Scientist: The target is a DUF5680 domain-containing protein: MNGSFTPQQLFAFVDKAGKATYAGGGKYEENPERPGFFELVYDKESPWYYRDSYTGHSRSGGQEVVRLNNEPIWWSGYGGGMVEGKENMADQTFDFLKKALSQDEEGFESLRGPHEFTDGDWKYSYNQDGDIVDFYGYEEISYKREKVFWHRAVGGILKHK

The starting design is an 89-residue minibinder: KPLDKKYTAEELERERKIVAEFNGYKVYALDEKHVALVDKKDGDVIIMSVLSLARYISYEVSNLSPEERKELLEELRERVKKAVEEQER

How does it sit?

Colleague: Mainly on its fourth strand and second helix. Binder Ile46 packs against target Lys16, Lys19, Ala20 and Tyr42, while the helix reaches target Gln8, Phe11, Asp15 and the loop around Asp104. Binder Asp39, Asp42 and Asp44 form salt bridges with target Lys44. Every structure and effect here is computed, with no experimental confirmation.

Scientist: Does Asp42Glu+Arg55Gln strengthen binding?

Colleague: No, predicted binding gets weaker. In the parent sequence, our best so far, loop residue Asp42 pairs with target Lys44, and helical Arg55 rests on target Phe11. The candidate has no reliable pose, so its contacts are unknown.

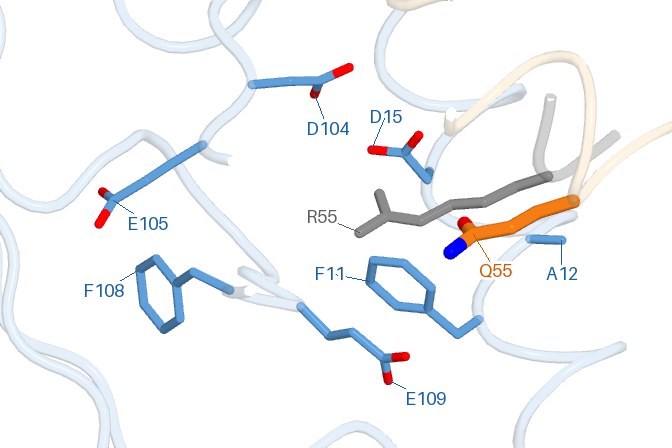
Arg55Gln near target Phe11 and Asp15, with the old side chain gray, the new one orange and target residues blue. These views use one predicted model apiece and draw its polar contacts as dashes; a bond that most other predictions lack is treated as absent in the text.

Scientist: How does Ile46Val+Ser49Glu+Arg77Ala alter the interaction?

Colleague: The predicted interaction is diminished, and the pose is uncertain. Valine shrinks Ile46, alanine cannot keep Arg77's salt bridge to target Glu106, and glutamate puts negative charge where Ser49 hydrogen-bonds to target Asp104. Any of these could hurt.

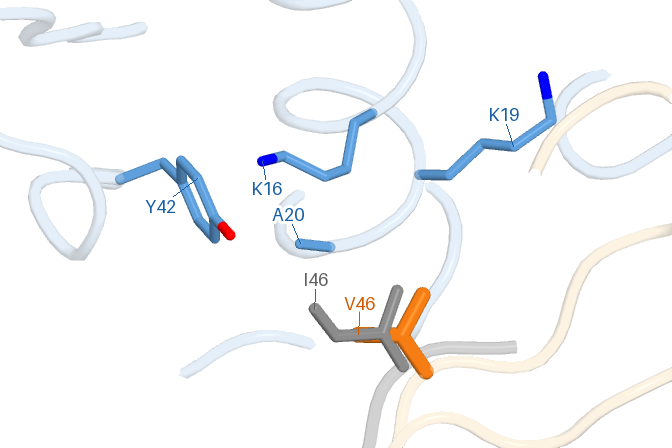
Ile46Val beside target Lys16, Lys19, Ala20 and Tyr42.

Scientist: Does the Phe22Tyr+Ser49Thr variant enhance binding?

Colleague: Yes, predicted binding improves greatly, making this the parent sequence. On the first strand, Phe22 has no steady contact, whereas tyrosine, with its added hydroxyl, hydrogen-bonds to target Lys16. Thr49 keeps serine's hydrogen bond and packing with target Asp104, and threonine generally suits strands. Binder Tyr59 also gains packing on target Phe11 and Glu109, though binder Ser52 loses its bond to target Asp15. Neither change can take sole credit.

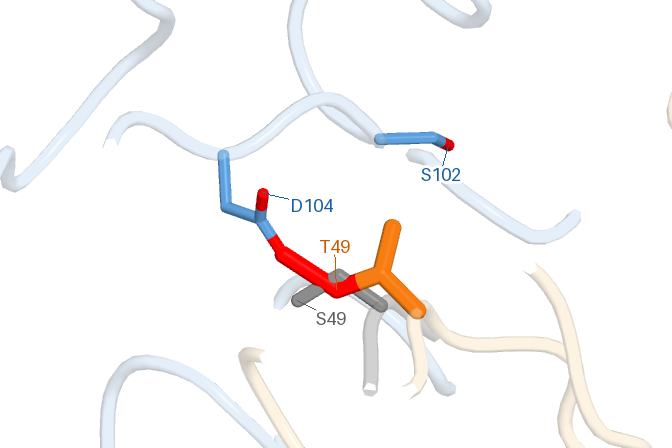
Ser49Thr beside target Ser102 and Asp104.

Scientist: Does Lys40Glu+Leu51Tyr+Gln87Glu strengthen binding?

Colleague: Yes, modelled binding strengthens, and all three changes carry forward. Leu51, on the second helix, packs against target Asp104 and Glu106. Tyrosine keeps the Glu106 contact and hydrogen-bonds to the target's Gly107 backbone. That may explain the gain, but it isn't isolated, although binder positions 40 and 87 make no steady contact before or after.

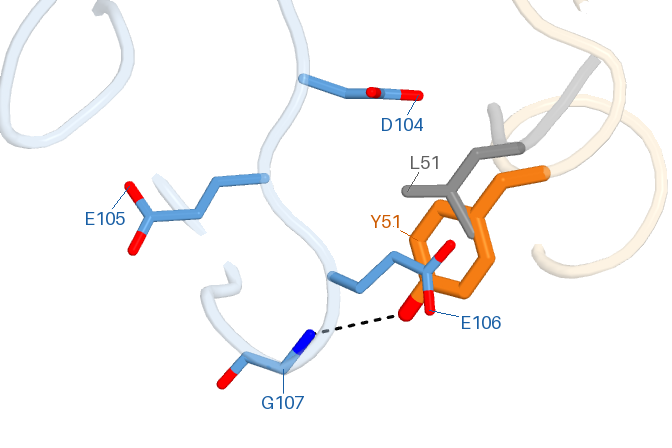
Leu51Tyr beside target Asp104, Glu105, Glu106 and Gly107.

Scientist: What does Asp39Ser+Thr49Val+Arg55Glu do to the interaction?

Colleague: It is predicted to weaken sharply, with no dependable pose. Serine removes the charge facing target Lys44, and valine lacks the hydroxyl that bonds to target Asp104. Arg55 packs on target Phe11 and bonds to the target's Phe108 backbone; glutamate there might be repelled by nearby acids.

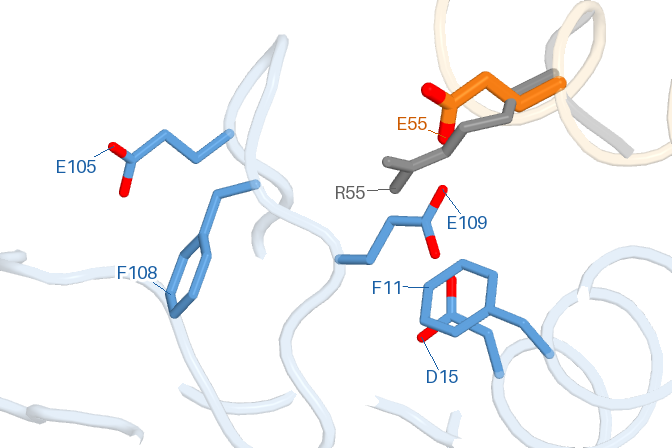
Arg55Glu, laid onto the parent's pose, near target Phe11, Asp15, Phe108 and Glu109.

Scientist: Does the Asp4Pro variant enhance binding?

Colleague: No, predicted binding is about the same, so Asp4 stays. This loop residue forms a salt bridge with target Lys99 but also lies near target Asp119. Proline makes no steady contact, so losing both attraction and repulsion may balance out.

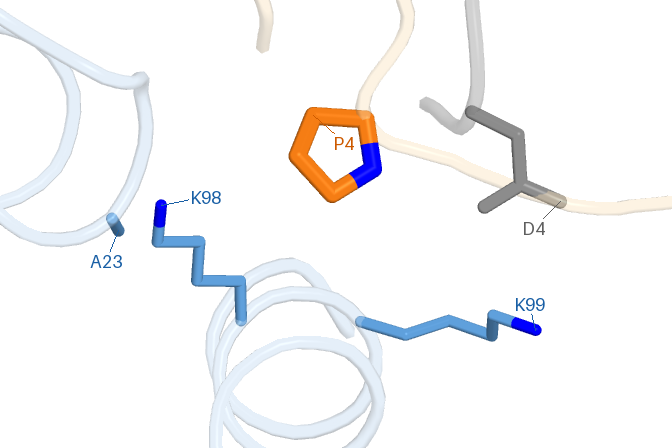
Asp4Pro near target Ala23, Lys98 and Lys99.

Scientist: Does Tyr25Ala strengthen binding?

Colleague: No, computed binding gets much weaker. Tyr25, on the second strand, hydrogen-bonds to target Tyr42, while alanine makes no lasting contact. A new salt bridge between binder Arg55 and target Asp15 doesn't compensate. The hydroxyl, the ring's bulk or both appear important.

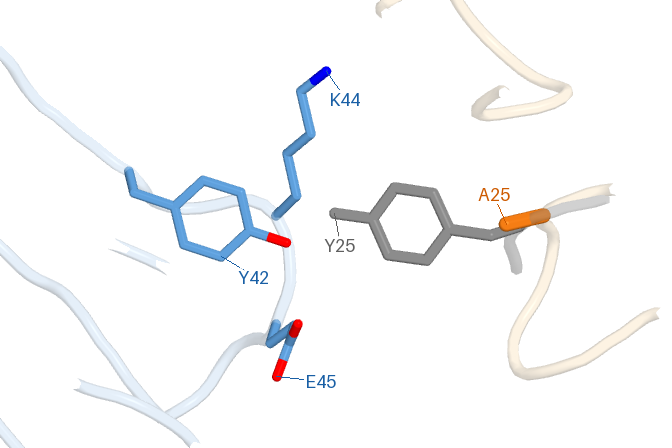
Tyr25Ala near target Tyr42, Lys44 and Glu45.

Scientist: How does Leu3Val+Tyr56Arg alter the interaction?

Colleague: The predicted interaction is greatly diminished, and the candidate cannot be placed with confidence. Loop residue Leu3 packs on target Ser102. Helical Tyr56 lies against target Ala12, Asp15 and Lys16, hydrogen-bonding to Asp15. Arginine trades that ring for positive charge near a lysine, a plausible cost, though valine may contribute.

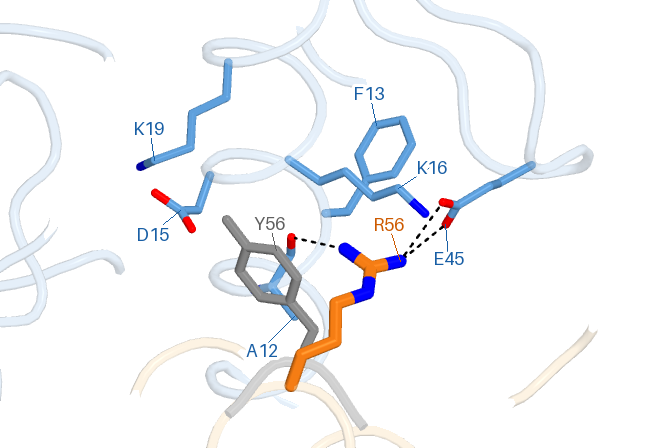
Tyr56Arg near target Ala12, Asp15, Lys16 and Lys19.

Scientist: Does the Tyr56His+Arg69Met variant enhance binding?

Colleague: No, it sharply reduces predicted binding. Histidine keeps tyrosine's packing partners and its hydrogen bond to target Asp15. Arg69, on the third helix, only grazes target Gln8, and methionine makes no steady contact. These contacts don't explain so large a drop.

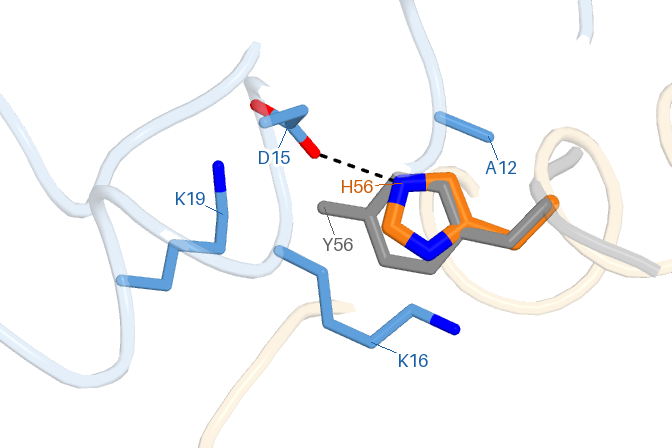
Tyr56His beside target Ala12, Asp15, Lys16 and Lys19.

Scientist: Does Glu15Leu strengthen binding?

Colleague: Yes, binding is predicted to strengthen, and this becomes the parent sequence. Neither residue, on the binder's first helix, steadily touches the target, and binder Glu60 loses its packing on target Ala12. Contacts don't account for the gain; perhaps leucine steadies the binder's fold.

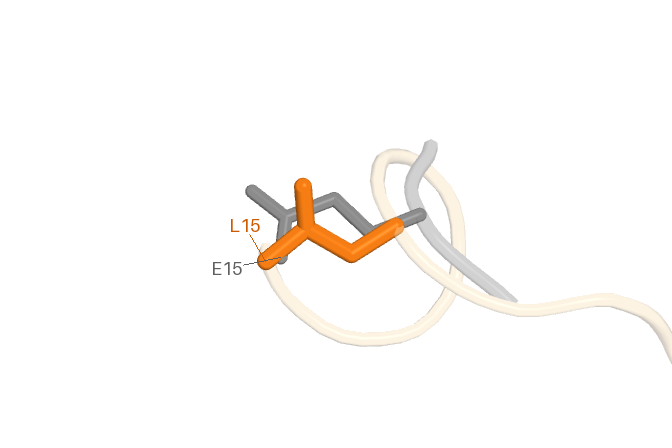
Glu15Leu, with no target residue close enough to draw.

Scientist: How does Tyr56Phe+Glu60Lys affect the interaction?

Colleague: The modelled interaction is much diminished, with no trustworthy pose. Phenylalanine lacks the hydroxyl for bonding to target Asp15. Glu60, on the same helix, forms a salt bridge with target Lys16, which lysine would probably repel, even while easing repulsion from target Glu45.

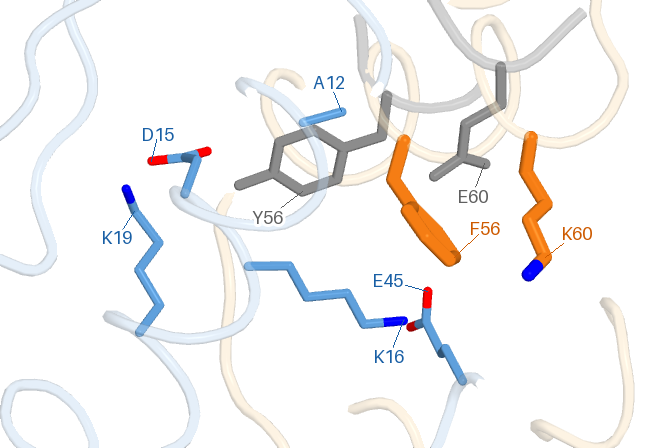
Tyr56Phe+Glu60Lys near target Ala12, Asp15, Lys16 and Glu45.

Scientist: Does the Glu60Asp variant enhance binding?

Colleague: No, it reduces predicted binding. Aspartate keeps the charge but is one carbon shorter, and the salt bridge to target Lys16 gives way to glancing contact with that lysine and target Gln9. Despite new contacts elsewhere, reach seems to matter alongside charge.

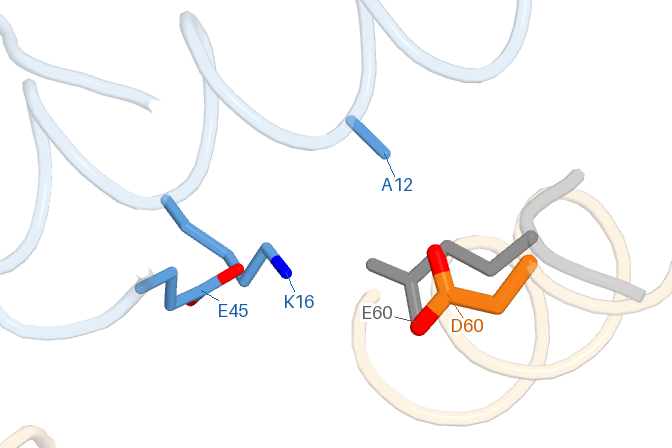
Glu60Asp near target Ala12, Lys16 and Glu45.

Scientist: Does Asn23His+Asp44Val+Arg55Gly strengthen binding?

Colleague: No, expected binding is far weaker, and the pose is unresolved. Loop residue Asn23 only brushes target Lys16 and Glu45. Valine cannot keep Asp44's salt bridge to target Lys44, while glycine removes the side chain resting on target Phe11 and may loosen the helix. Their separate effects are unknown.

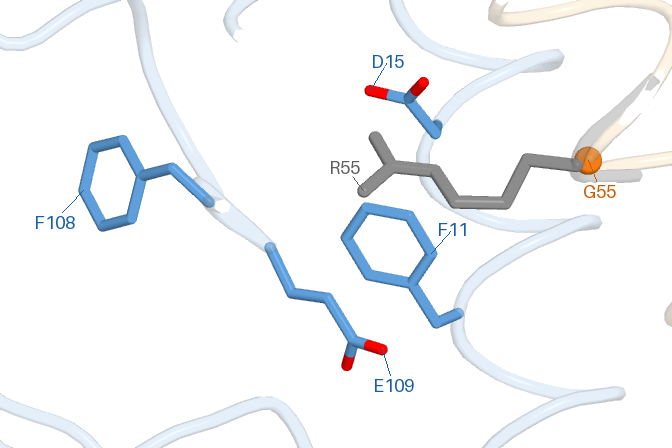
Arg55Gly, laid onto the parent's pose, near target Phe11, Asp15, Phe108 and Glu109.

Scientist: How does Asp39Trp alter the interaction?

Colleague: The predicted interaction falls steeply. Asp39, on the third strand, forms a salt bridge with target Lys44, whereas bulky, neutral tryptophan finds no steady partner. Binder Arg55 also loses its bond to the target's Phe108 backbone, suggesting the disturbance spreads.

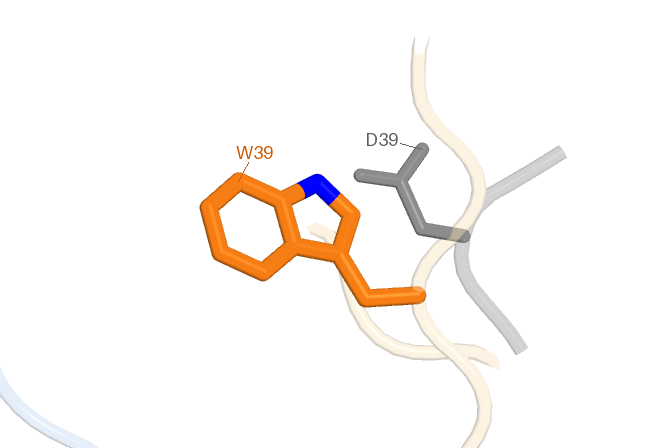
Asp39Trp, with the old binder laid onto the new pose and no target residue close enough to draw.

Scientist: Does the Asp44Glu+Tyr56His+Glu60Val variant enhance binding?

Colleague: No, it greatly reduces predicted binding. Glu44 keeps the salt bridge to target Lys44 but loses the packing. His56 leaves target Asp15, bonding instead to target Glu45 and the Ala12 backbone. Val60 trades the salt bridge to target Lys16 for packing on target Ala12 and Phe13. Binder Tyr59 also leaves target Phe11, so the helix may be seated less favorably.

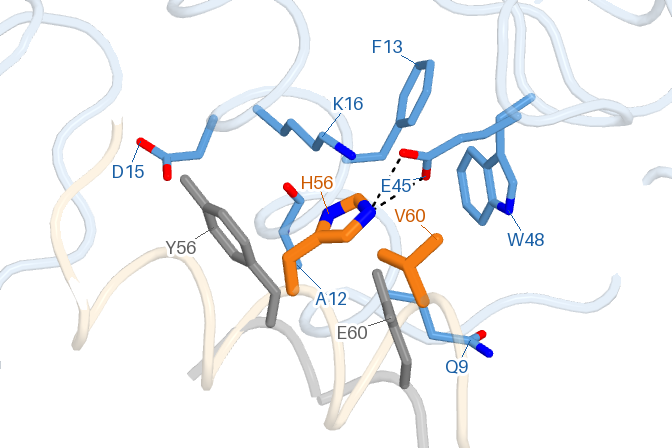
Tyr56His+Glu60Val near target Ala12, Phe13, Asp15, Lys16 and Glu45.

Scientist: Which design is best overall?

Colleague: The one carrying Glu15Leu+Phe22Tyr+Lys40Glu+Ser49Thr+Leu51Tyr+Gln87Glu, with a confident pose and far better predicted binding than the start: KPLDKKYTAEELERLRKIVAEYNGYKVYALDEKHVALVDEKDGDVIIMTVYSLARYISYEVSNLSPEERKELLEELRERVKKAVEEEER

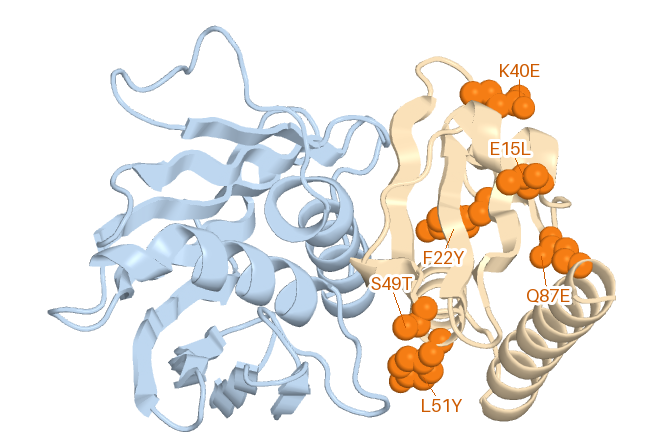
The final complex, target pale blue and binder pale orange, with side chains that differ from the start as orange spheres.

Scientist: What does this target want from a binder?

Colleague: The predictions favor binder Tyr25 against target Tyr42, Asp39 among the acids around target Lys44, and Glu60 long enough to reach target Lys16. Single changes support each, as they do Leu15 away from the interface.

With less direct evidence, they favor hydroxyl-bearing binder residues: Tyr22 at target Lys16, Thr49 and Ser52 at target Asp104, Tyr51 at the target's Gly107 backbone, and Tyr56 at target Asp15. Binder Ile46 supplies hydrophobic packing by target Ala20, Arg55 and Tyr59 cover target Phe11, and Arg77 pairs with target Glu106.

They argue against trimming binder Tyr25 to alanine, shortening Glu60 or putting neutral bulk at position 39. Replacing binder Arg55 or Tyr56 also looks risky, though that evidence always involves other changes.